# A three-helix minibinder on a helix-turn-helix protein: substitutions at the interface

The target is a helix-turn-helix domain protein, a fold best known for binding DNA. The binder is a minibinder of 71 residues.

Target: MRKFDLQLRALRTKKGLTLTELAEKIGSNYQAVGRWERGTTEITLGDALKVCRVLDCTLDELVGWESAPTIKEQEKRAFELHNKVQQAIDEYQA

Starting design: SRMEELRERIAELIEEFIESMGGEEGLSEDVKEVVRAFREVVRQVPKGPEAARRSYRYVRRLLVRLFPDAQ

Backbone model:
Amino acid sequence: MRKFDLQLRALRTKKGLTLTELAEKIGSNYQAVGRWERGTTEITLGDALKVCRVLDCTLDELVGWESAPTIKEQEKRAFELHNKVQQAIDEYQA
Amino acid sequence: SRMEELRERIAELIEEFIESMGGEEGLSEDVKEVVRAFREVVRQVPKGPEAARRSYRYVRRLLVRLFPDAQ
Repeated sequence: MRKFDLQLRALRTKKGLTLTELAEKIGSNYQAVGRWERGTTEITLGDALKVCRVLDCTLDELVGWESAPTIKEQEKRAFELHNKVQQAIDEYQA
Repeated sequence: SRMEELRERIAELIEEFIESMGGEEGLSEDVKEVVRAFREVVRQVPKGPEAARRSYRYVRRLLVRLFPDAQ
């Protein structure tokens, strides 16, 4: 199963909402929202959809899938990774 | 140690790359082969900087062979 990186804290704080404010808008509690943000409890699909409505985002945005790179972009970034690794090795020797 | 710091830095770069792609399952088969080659660089670091350099030069040759149009 593909892991996802829940963007809840980033999206919530961008909208200027506290944990309590978001929880109230979705019929939950701030402890549950906090656990979702920390990753200690997995959010249900139903709660994720409510969150998306309140934060005006897509589910892809919430789970961190929005900007998956194309294959051409993957190739470009693989060359960039090579450059970063080369730089790290070169700096080790300096 | 400085060598362990280098190994950890390279491993972190690889994981950051994979994470930015949405995980390993989002990678093409050719890019998965490149990731395996990068992981070999990590394995070679404890053997010294010459071993690490040979491994990352191999990764460069692999990249050029697999993706000739990306240069």

The target's site is mostly helical. Its Ala78, Leu81, His82, Val85, Ile89 and Tyr92 offer a largely nonpolar surface, edged by charged and polar residues such as Glu75, Arg77, Lys84, Gln86 and Asp90. The binder's helix 1 lays Leu6, Ile10, Leu13, Phe17 and Met21 along this surface. Phe38 comes from helix 2, while helix 3 adds Pro49, Arg53, Tyr56, Val59, Arg60 and Leu63. A loop at Gly26 and Ser28 makes backbone hydrogen bonds to the target's Gln74, and the tail brings Phe67, Ala70 and Gln71 to Phe79.

Structures and outcomes alike are computed: each complex is a predicted model, judged at its interface, and nothing here is measured. Each mutant is compared with the working design, the best one so far.

## 1. L6W

The L6W mutant ranks worse than the working design, which stays as it is. In helix 1, binder Leu6 packs against the target's Ala88, Ile89 and Tyr92. With Trp6 the model finds no placement it can trust, so no new contacts can be read. Tryptophan is much larger than leucine, and probably has too little room here.

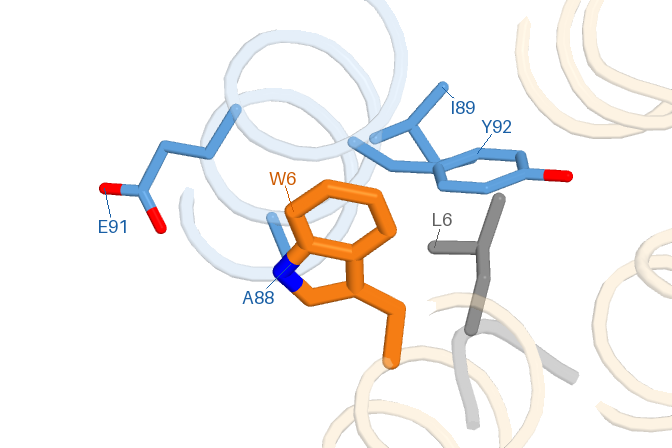
Binder L6W near target Ala88, Ile89, Glu91 and Tyr92, with the old side chain in gray, the new one in orange and the target in blue. In every panel, a dashed line is a polar contact in that particular model; the text follows the consensus of the predictions, so the two can differ.

## 2. M3V

M3V is predicted to be harmless, and the working design is kept. Binder Met3, near the start of helix 1, only grazes the target's Tyr92, and Val3 does the same. A side chain with so little contact likely has little to lose when it is shortened.

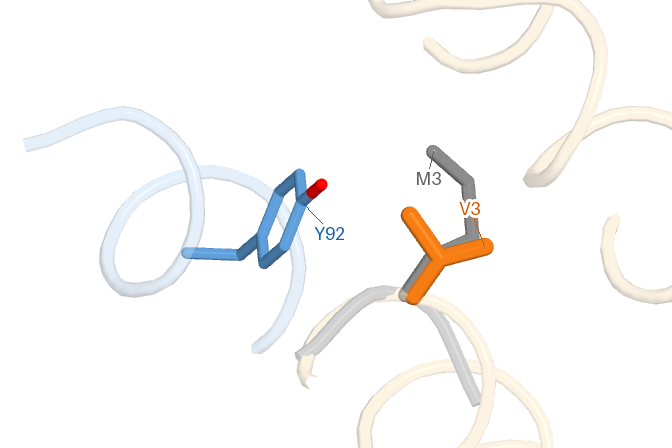
Binder M3V beside target Tyr92.

## 3. F38V and A52V

Together, these substitutions leave computed binding about level, so neither is carried forward. On helix 2, binder Phe38 packs on the target's Leu81, His82 and Val85; the smaller Val38 merely brushes Leu81 and Val85. On helix 3, Val52 now packs on Ile89, which Ala52 scarcely reaches. Elsewhere, binder Ser28 gains a hydrogen bond to Gln74, while Ile10 loses Ile89, and Pro49 and Arg53 lose Gln93. The gains and losses may offset each other, though the pair cannot show each one's share.

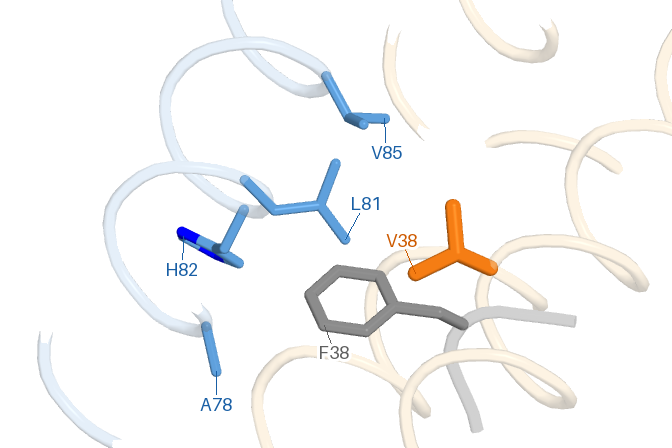
Binder F38V near target Ala78, Leu81, His82 and Val85.

## 4. M3A and F38M

This double mutant scores level with the working design, which remains in place. Binder Ala3 touches the target's Tyr92 as lightly as Met3 does. Met38 keeps the packing of Phe38 on Leu81, His82 and Val85. Methionine is nonpolar and fairly large, which plausibly lets it stand in for phenylalanine.

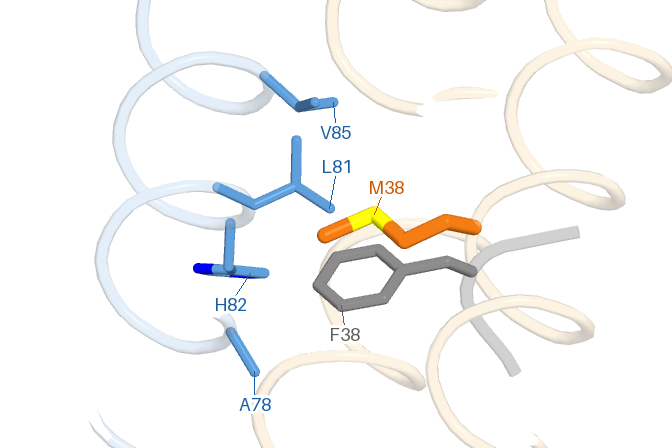
Binder F38M, from the double mutant, near target Ala78, Leu81, His82 and Val85.

## 5. F38M

On its own, F38M makes no real difference to predicted binding, and the working design stands. Met38 packs on the target's Leu81 and Val85 but no longer on His82, while binder Met3 now packs on Tyr92. The nonpolar core of the contact survives, which probably explains the even result.

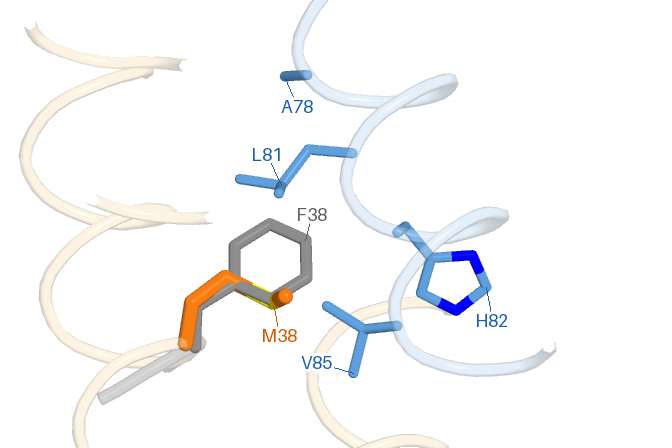
Binder F38M as a single substitution, near target Ala78, Leu81, His82 and Val85.

## 6. I10W and L13R

Predicted binding is weaker with this pair, and the working design is retained. Both residues sit in helix 1: Ile10 packs on the target's Val85 and Ile89, Leu13 on Lys84 and Val85. Neither Trp10 nor Arg13 gets a reliable placement. Arg13 would bring positive charge to a spot beside Lys84, and Trp10 adds bulk. Either could be at fault, and the pair does not say which.

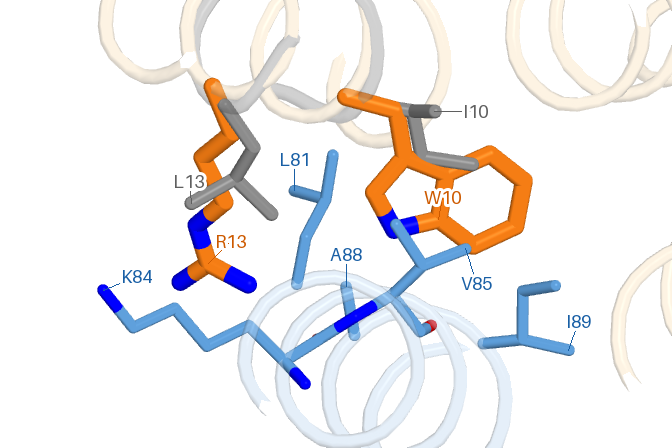
Binder I10W and L13R, laid onto the earlier design's pose, near target Leu81, Lys84, Val85, Ala88 and Ile89.

## 7. L6M and L27S

The mutant ranks on a par with the working design, so nothing is carried forward. Binder Met6 keeps the packing of Leu6 on the target's Ala88, Ile89 and Tyr92. In the loop, Leu27 hardly meets Gln74, and Ser27 has no lasting contact. Other contacts shift: binder Met3 reaches Tyr92, and Ser20 and Ala70 gain backbone hydrogen bonds to Arg77 and Glu75, while Leu13 loses Val85, Met21 loses Pro69 and Gly26 loses its backbone bond to Gln74. Methionine, flexible and nonpolar, seems to suit the place of Leu6.

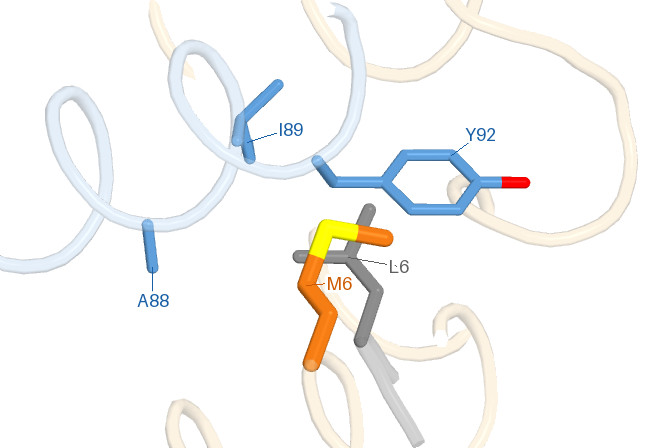
Binder L6M near target Ala88, Ile89 and Tyr92.

## 8. L27H and Q71W

Computed binding goes down for this pair, and the working design is unchanged. Binder Leu27 has only slight contact with the target's Gln74, whereas Gln71, at the very end of the chain, packs on Phe79. The model places neither His27 nor Trp71 with confidence. An aromatic partner for Phe79 sounds attractive on paper, but the contacts give no explanation for the loss, nor do they separate the two substitutions.

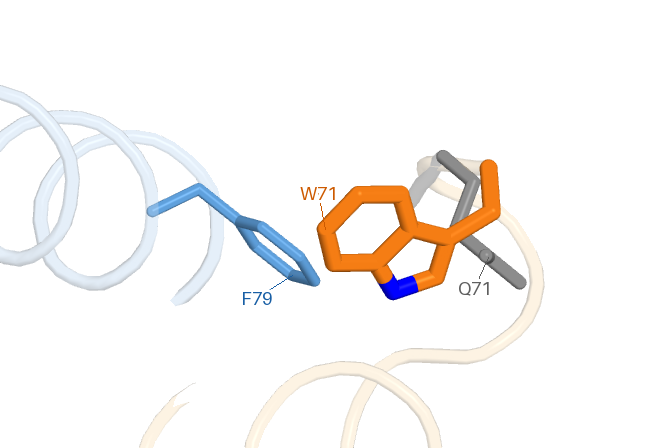
Binder Q71W, laid onto the earlier design's pose, near target Phe79.

## 9. I14L and R60H

These substitutions are predicted to be neutral, and the working design holds its place. In helix 1, binder Leu14 skims the target's Leu81 just as Ile14 does. In helix 3, His60 packs on the target's His82, as Arg60 does, and binder Met3 gains packing on Tyr92. Arg60 makes no salt bridge in the working design, so giving up its charge probably costs little.

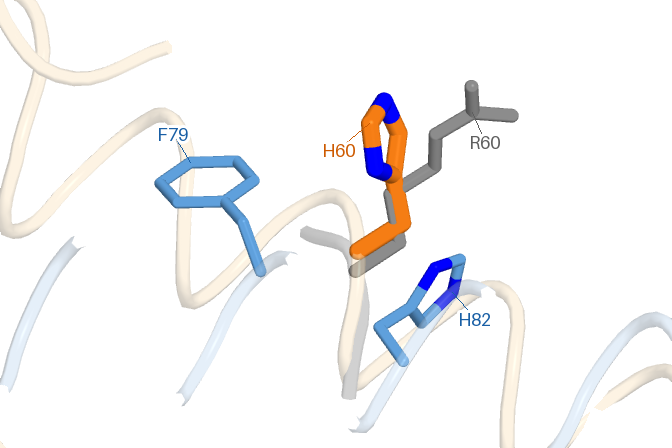
Binder R60H near target Phe79 and His82.

## 10. G26A and L63M

This mutant ranks better and becomes the new working design, carrying both substitutions. Binder Ala26 keeps the backbone hydrogen bond that Gly26 makes to the target's Gln74. Met63, in helix 3, packs on Ala78, Phe79 and His82, the same residues that Leu63 meets. The listed contacts therefore do not explain the gain, and it cannot be assigned to either substitution.

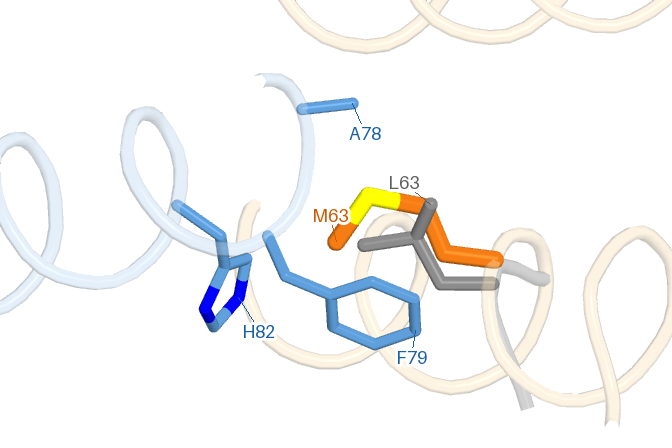
Binder L63M near target Ala78, Phe79 and His82.

## 11. Y56L

Y56L is predicted to be helpful, and it joins the working design. In helix 3, binder Tyr56 packs on the target's His82, Gln86 and Ile89 and makes a backbone hydrogen bond to His82. Leu56 gives up that bond and Ile89, but packs on Val85 along with His82 and Gln86; binder Val59 lets go of His82. As the only substitution, Y56L earns the credit. A smaller, wholly nonpolar side chain may simply suit the neighborhood of Val85 better.

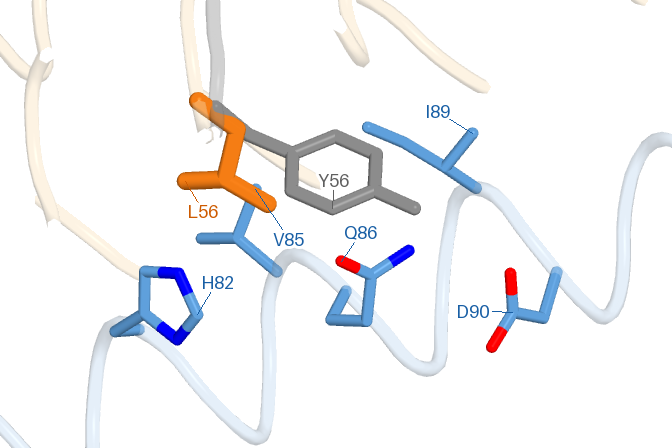
Binder Y56L near target His82, Val85, Gln86, Ile89 and Asp90.

## 12. I14T

With I14T, predicted binding is essentially unchanged, and the substitution is not kept. Binder Ile14 lies at the fringe of the contact, just touching the target's Leu81, and Thr14 touches it equally lightly. So weak a contact likely places little demand on polarity.

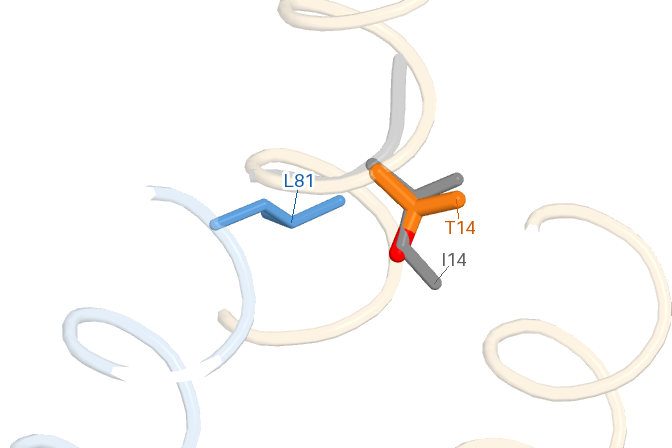
Binder I14T near target Leu81.

## 13. E50Q and A70T

The pair neither helps nor hurts in the computed ranking, so the working design continues as before. Binder Gln50 keeps the marginal contact of Glu50 with the target's Gln93. Ala70, in the tail, packs on Glu75 and Phe79; Thr70 adds packing on Lys72 and Lys76 and hydrogen bonds to Lys72 and Glu75. More contacts do not bring a better rank here, perhaps because polar bonds at an exposed edge compete with water.

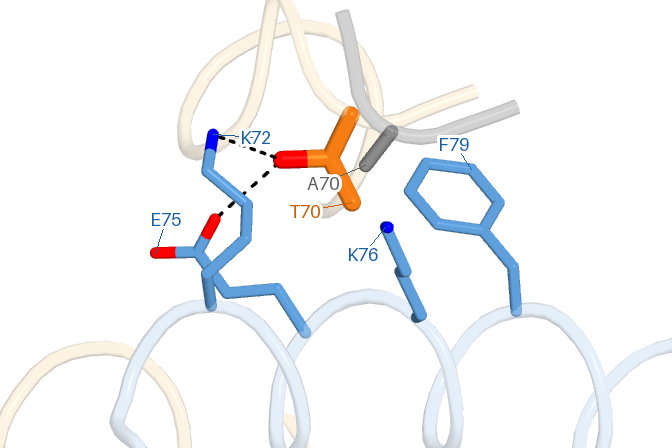
Binder A70T near target Lys72, Glu75, Lys76 and Phe79.

## 14. L6I and F67K

This mutant scores below the working design, which is kept. Binder Ile6 holds on to the target's Tyr92 but loses Ala88 and Ile89. Lys67 still packs on Glu75 and Phe79, as Phe67 does. Binder Arg9 gains a salt bridge with Glu91, Val45 gains a backbone hydrogen bond to Tyr92, and Ile10 trades Ile89 for Ala88, but Arg2 loses both its hydrogen bond and its packing at Tyr92. The thinner nonpolar contact at position 6 is a plausible cause, though F67K may share the blame.

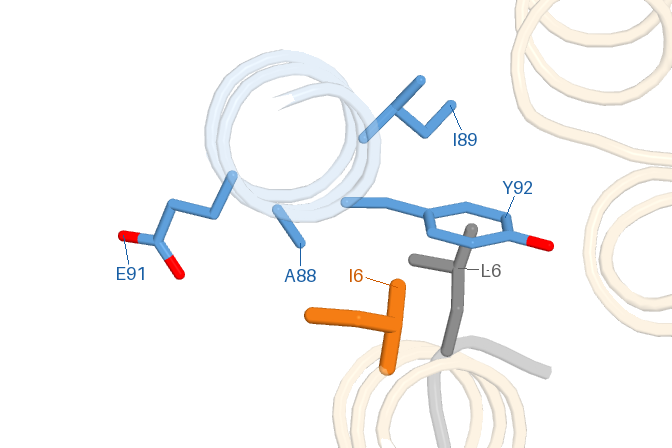
Binder L6I near target Ala88, Ile89, Glu91 and Tyr92.

## 15. R2K and I14V

No meaningful change in computed binding follows from this pair, and the working design persists. Binder Arg2 packs on the target's Tyr92 and hydrogen-bonds to its backbone; Lys2 keeps the packing but not the bond. Val14 only brushes Leu81, like Ile14. The retained packing and positive charge at position 2 may be enough to hold the rank.

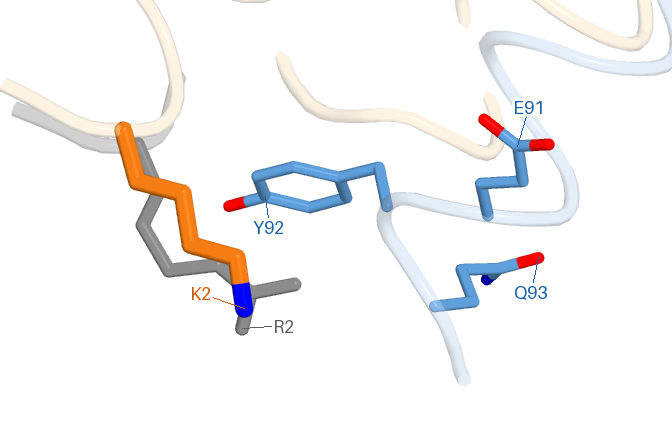
Binder R2K near target Glu91, Tyr92 and Gln93.

## 16. S28N and Q71N

The mutant performs about as well as the working design in the predictions, and is not adopted. Binder Asn28 keeps both the packing of Ser28 on the target's Ile71 and its backbone hydrogen bond to Gln74. Asn71 packs on Phe79 as Gln71 does, and binder Arg60 newly reaches Phe79. Since the bond at position 28 comes from the backbone, a change of side chain need not disturb it.

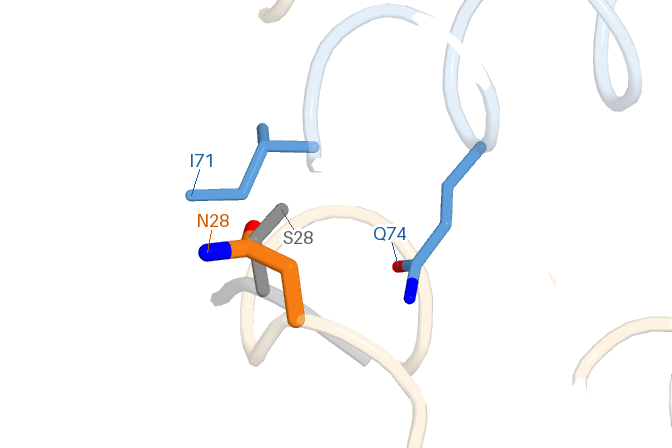
Binder S28N near target Ile71 and Gln74.

## 17. F17Y and R53E

Predicted binding is stronger, and both substitutions enter the working design. In helix 1, binder Tyr17 keeps the packing of Phe17 on the target's Arg77, Ala78 and Leu81, and its side chain adds a hydrogen bond to the backbone of Gln74. In helix 3, Arg53 has a salt bridge with Asp90 and a hydrogen bond to Gln93; Glu53 instead hydrogen-bonds to Gln86 and sits near the like charge of Asp90. The extra bond at position 17 is the likelier source of the gain, but the pair leaves this unproven.

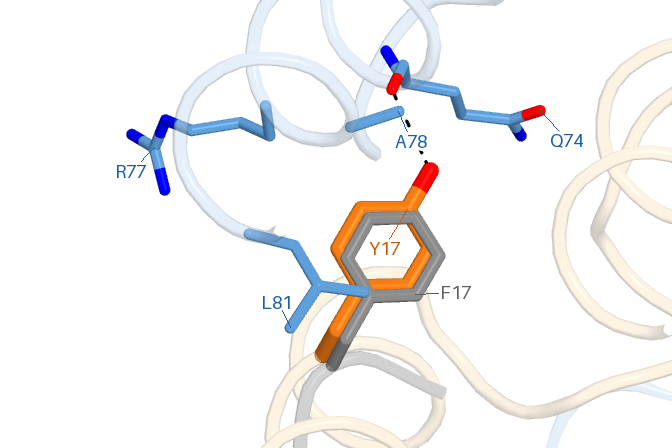
Binder F17Y near target Gln74, Arg77, Ala78 and Leu81.

## 18. Y17K and F67R

This mutant ranks far worse, and the working design stays. Binder Lys17 forms a salt bridge with the target's Glu80, but it loses Ala78 and the bond to Gln74, and lies close to the like charge of Lys84. Arg67 keeps Glu75 but loses Phe79. Binder Val64 and Gln71 also lose Phe79, and Phe38 loses Val85, while Ile14 gains Leu81 and Ser20 a backbone hydrogen bond to Arg77. Charge in place of two aromatic side chains probably weakens the nonpolar contact, with the shares unknown.

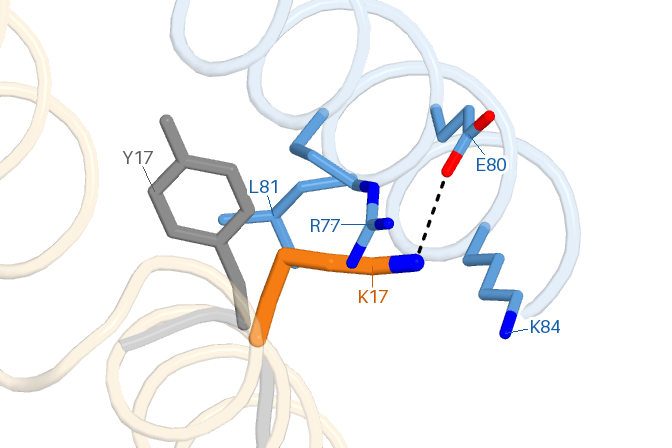
Binder Y17K near target Arg77, Glu80, Leu81 and Lys84, with the old binder laid onto the new pose.

## 19. I14T

Tested in the present working design, which now has Tyr17, I14T is predicted to be harmless and is not adopted. Binder Thr14 and Ile14 both make only faint contact with the target's Leu81. The position probably lies too far out to matter much.

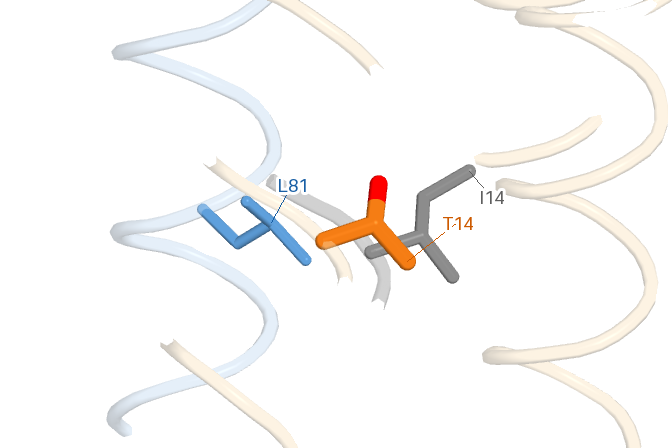
Binder I14T, in the design with Tyr17, near target Leu81.

## The final design

The best design is the one formed at the seventeenth mutant. It carries F17Y, G26A, R53E, Y56L and L63M, and ranks far better than the start in the predictions.

Final design: SRMEELRERIAELIEEYIESMGGEEALSEDVKEVVRAFREVVRQVPKGPEAAERSLRYVRRLMVRLFPDAQ

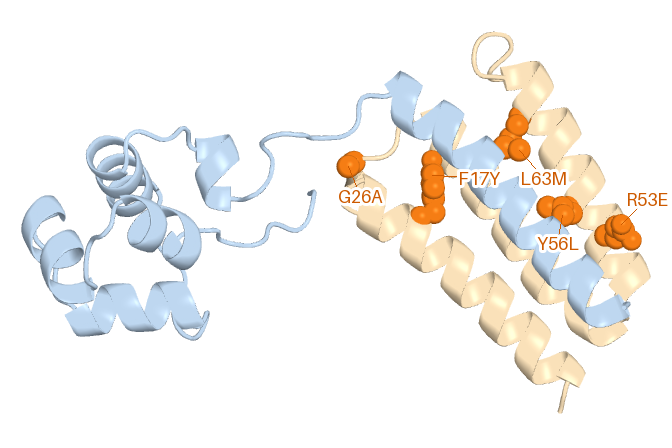
The whole final complex, with the target in pale blue, the binder in pale orange and the side chains that differ from the start as orange spheres.

## What this target wants from a binder

The predictions favor a nonpolar face on helix 1. Position 6 wants a flexible, medium-sized side chain: leucine and methionine hold up, tryptophan does not, and isoleucine falls short in a pair. Isoleucine at 10 and leucine at 13 are best kept, since their joint replacement by tryptophan and arginine ranks worse. At 17, an aromatic side chain serves well; tyrosine adds a hydrogen bond to Gln74, and lysine appears in the worst mutant.

On helix 3, leucine at 56 is the one gain that a single substitution isolates. Methionine at 63 and glutamate at 53 belong to improved pairs, so their own worth is uncertain. Phenylalanine at 67 looks worth keeping against Phe79, as lysine and arginine both occur in weaker mutants, though never alone.

Other places are forgiving. Positions 3 and 14 accept every change tried, and 38 accepts valine or methionine. The loop's backbone bonds to Gln74 tolerate alanine at 26 and asparagine at 28.

What to avoid, then, is bulk at position 6 and, more tentatively, charge within the nonpolar surface. New polar contacts at the rim are no assurance of a better rank.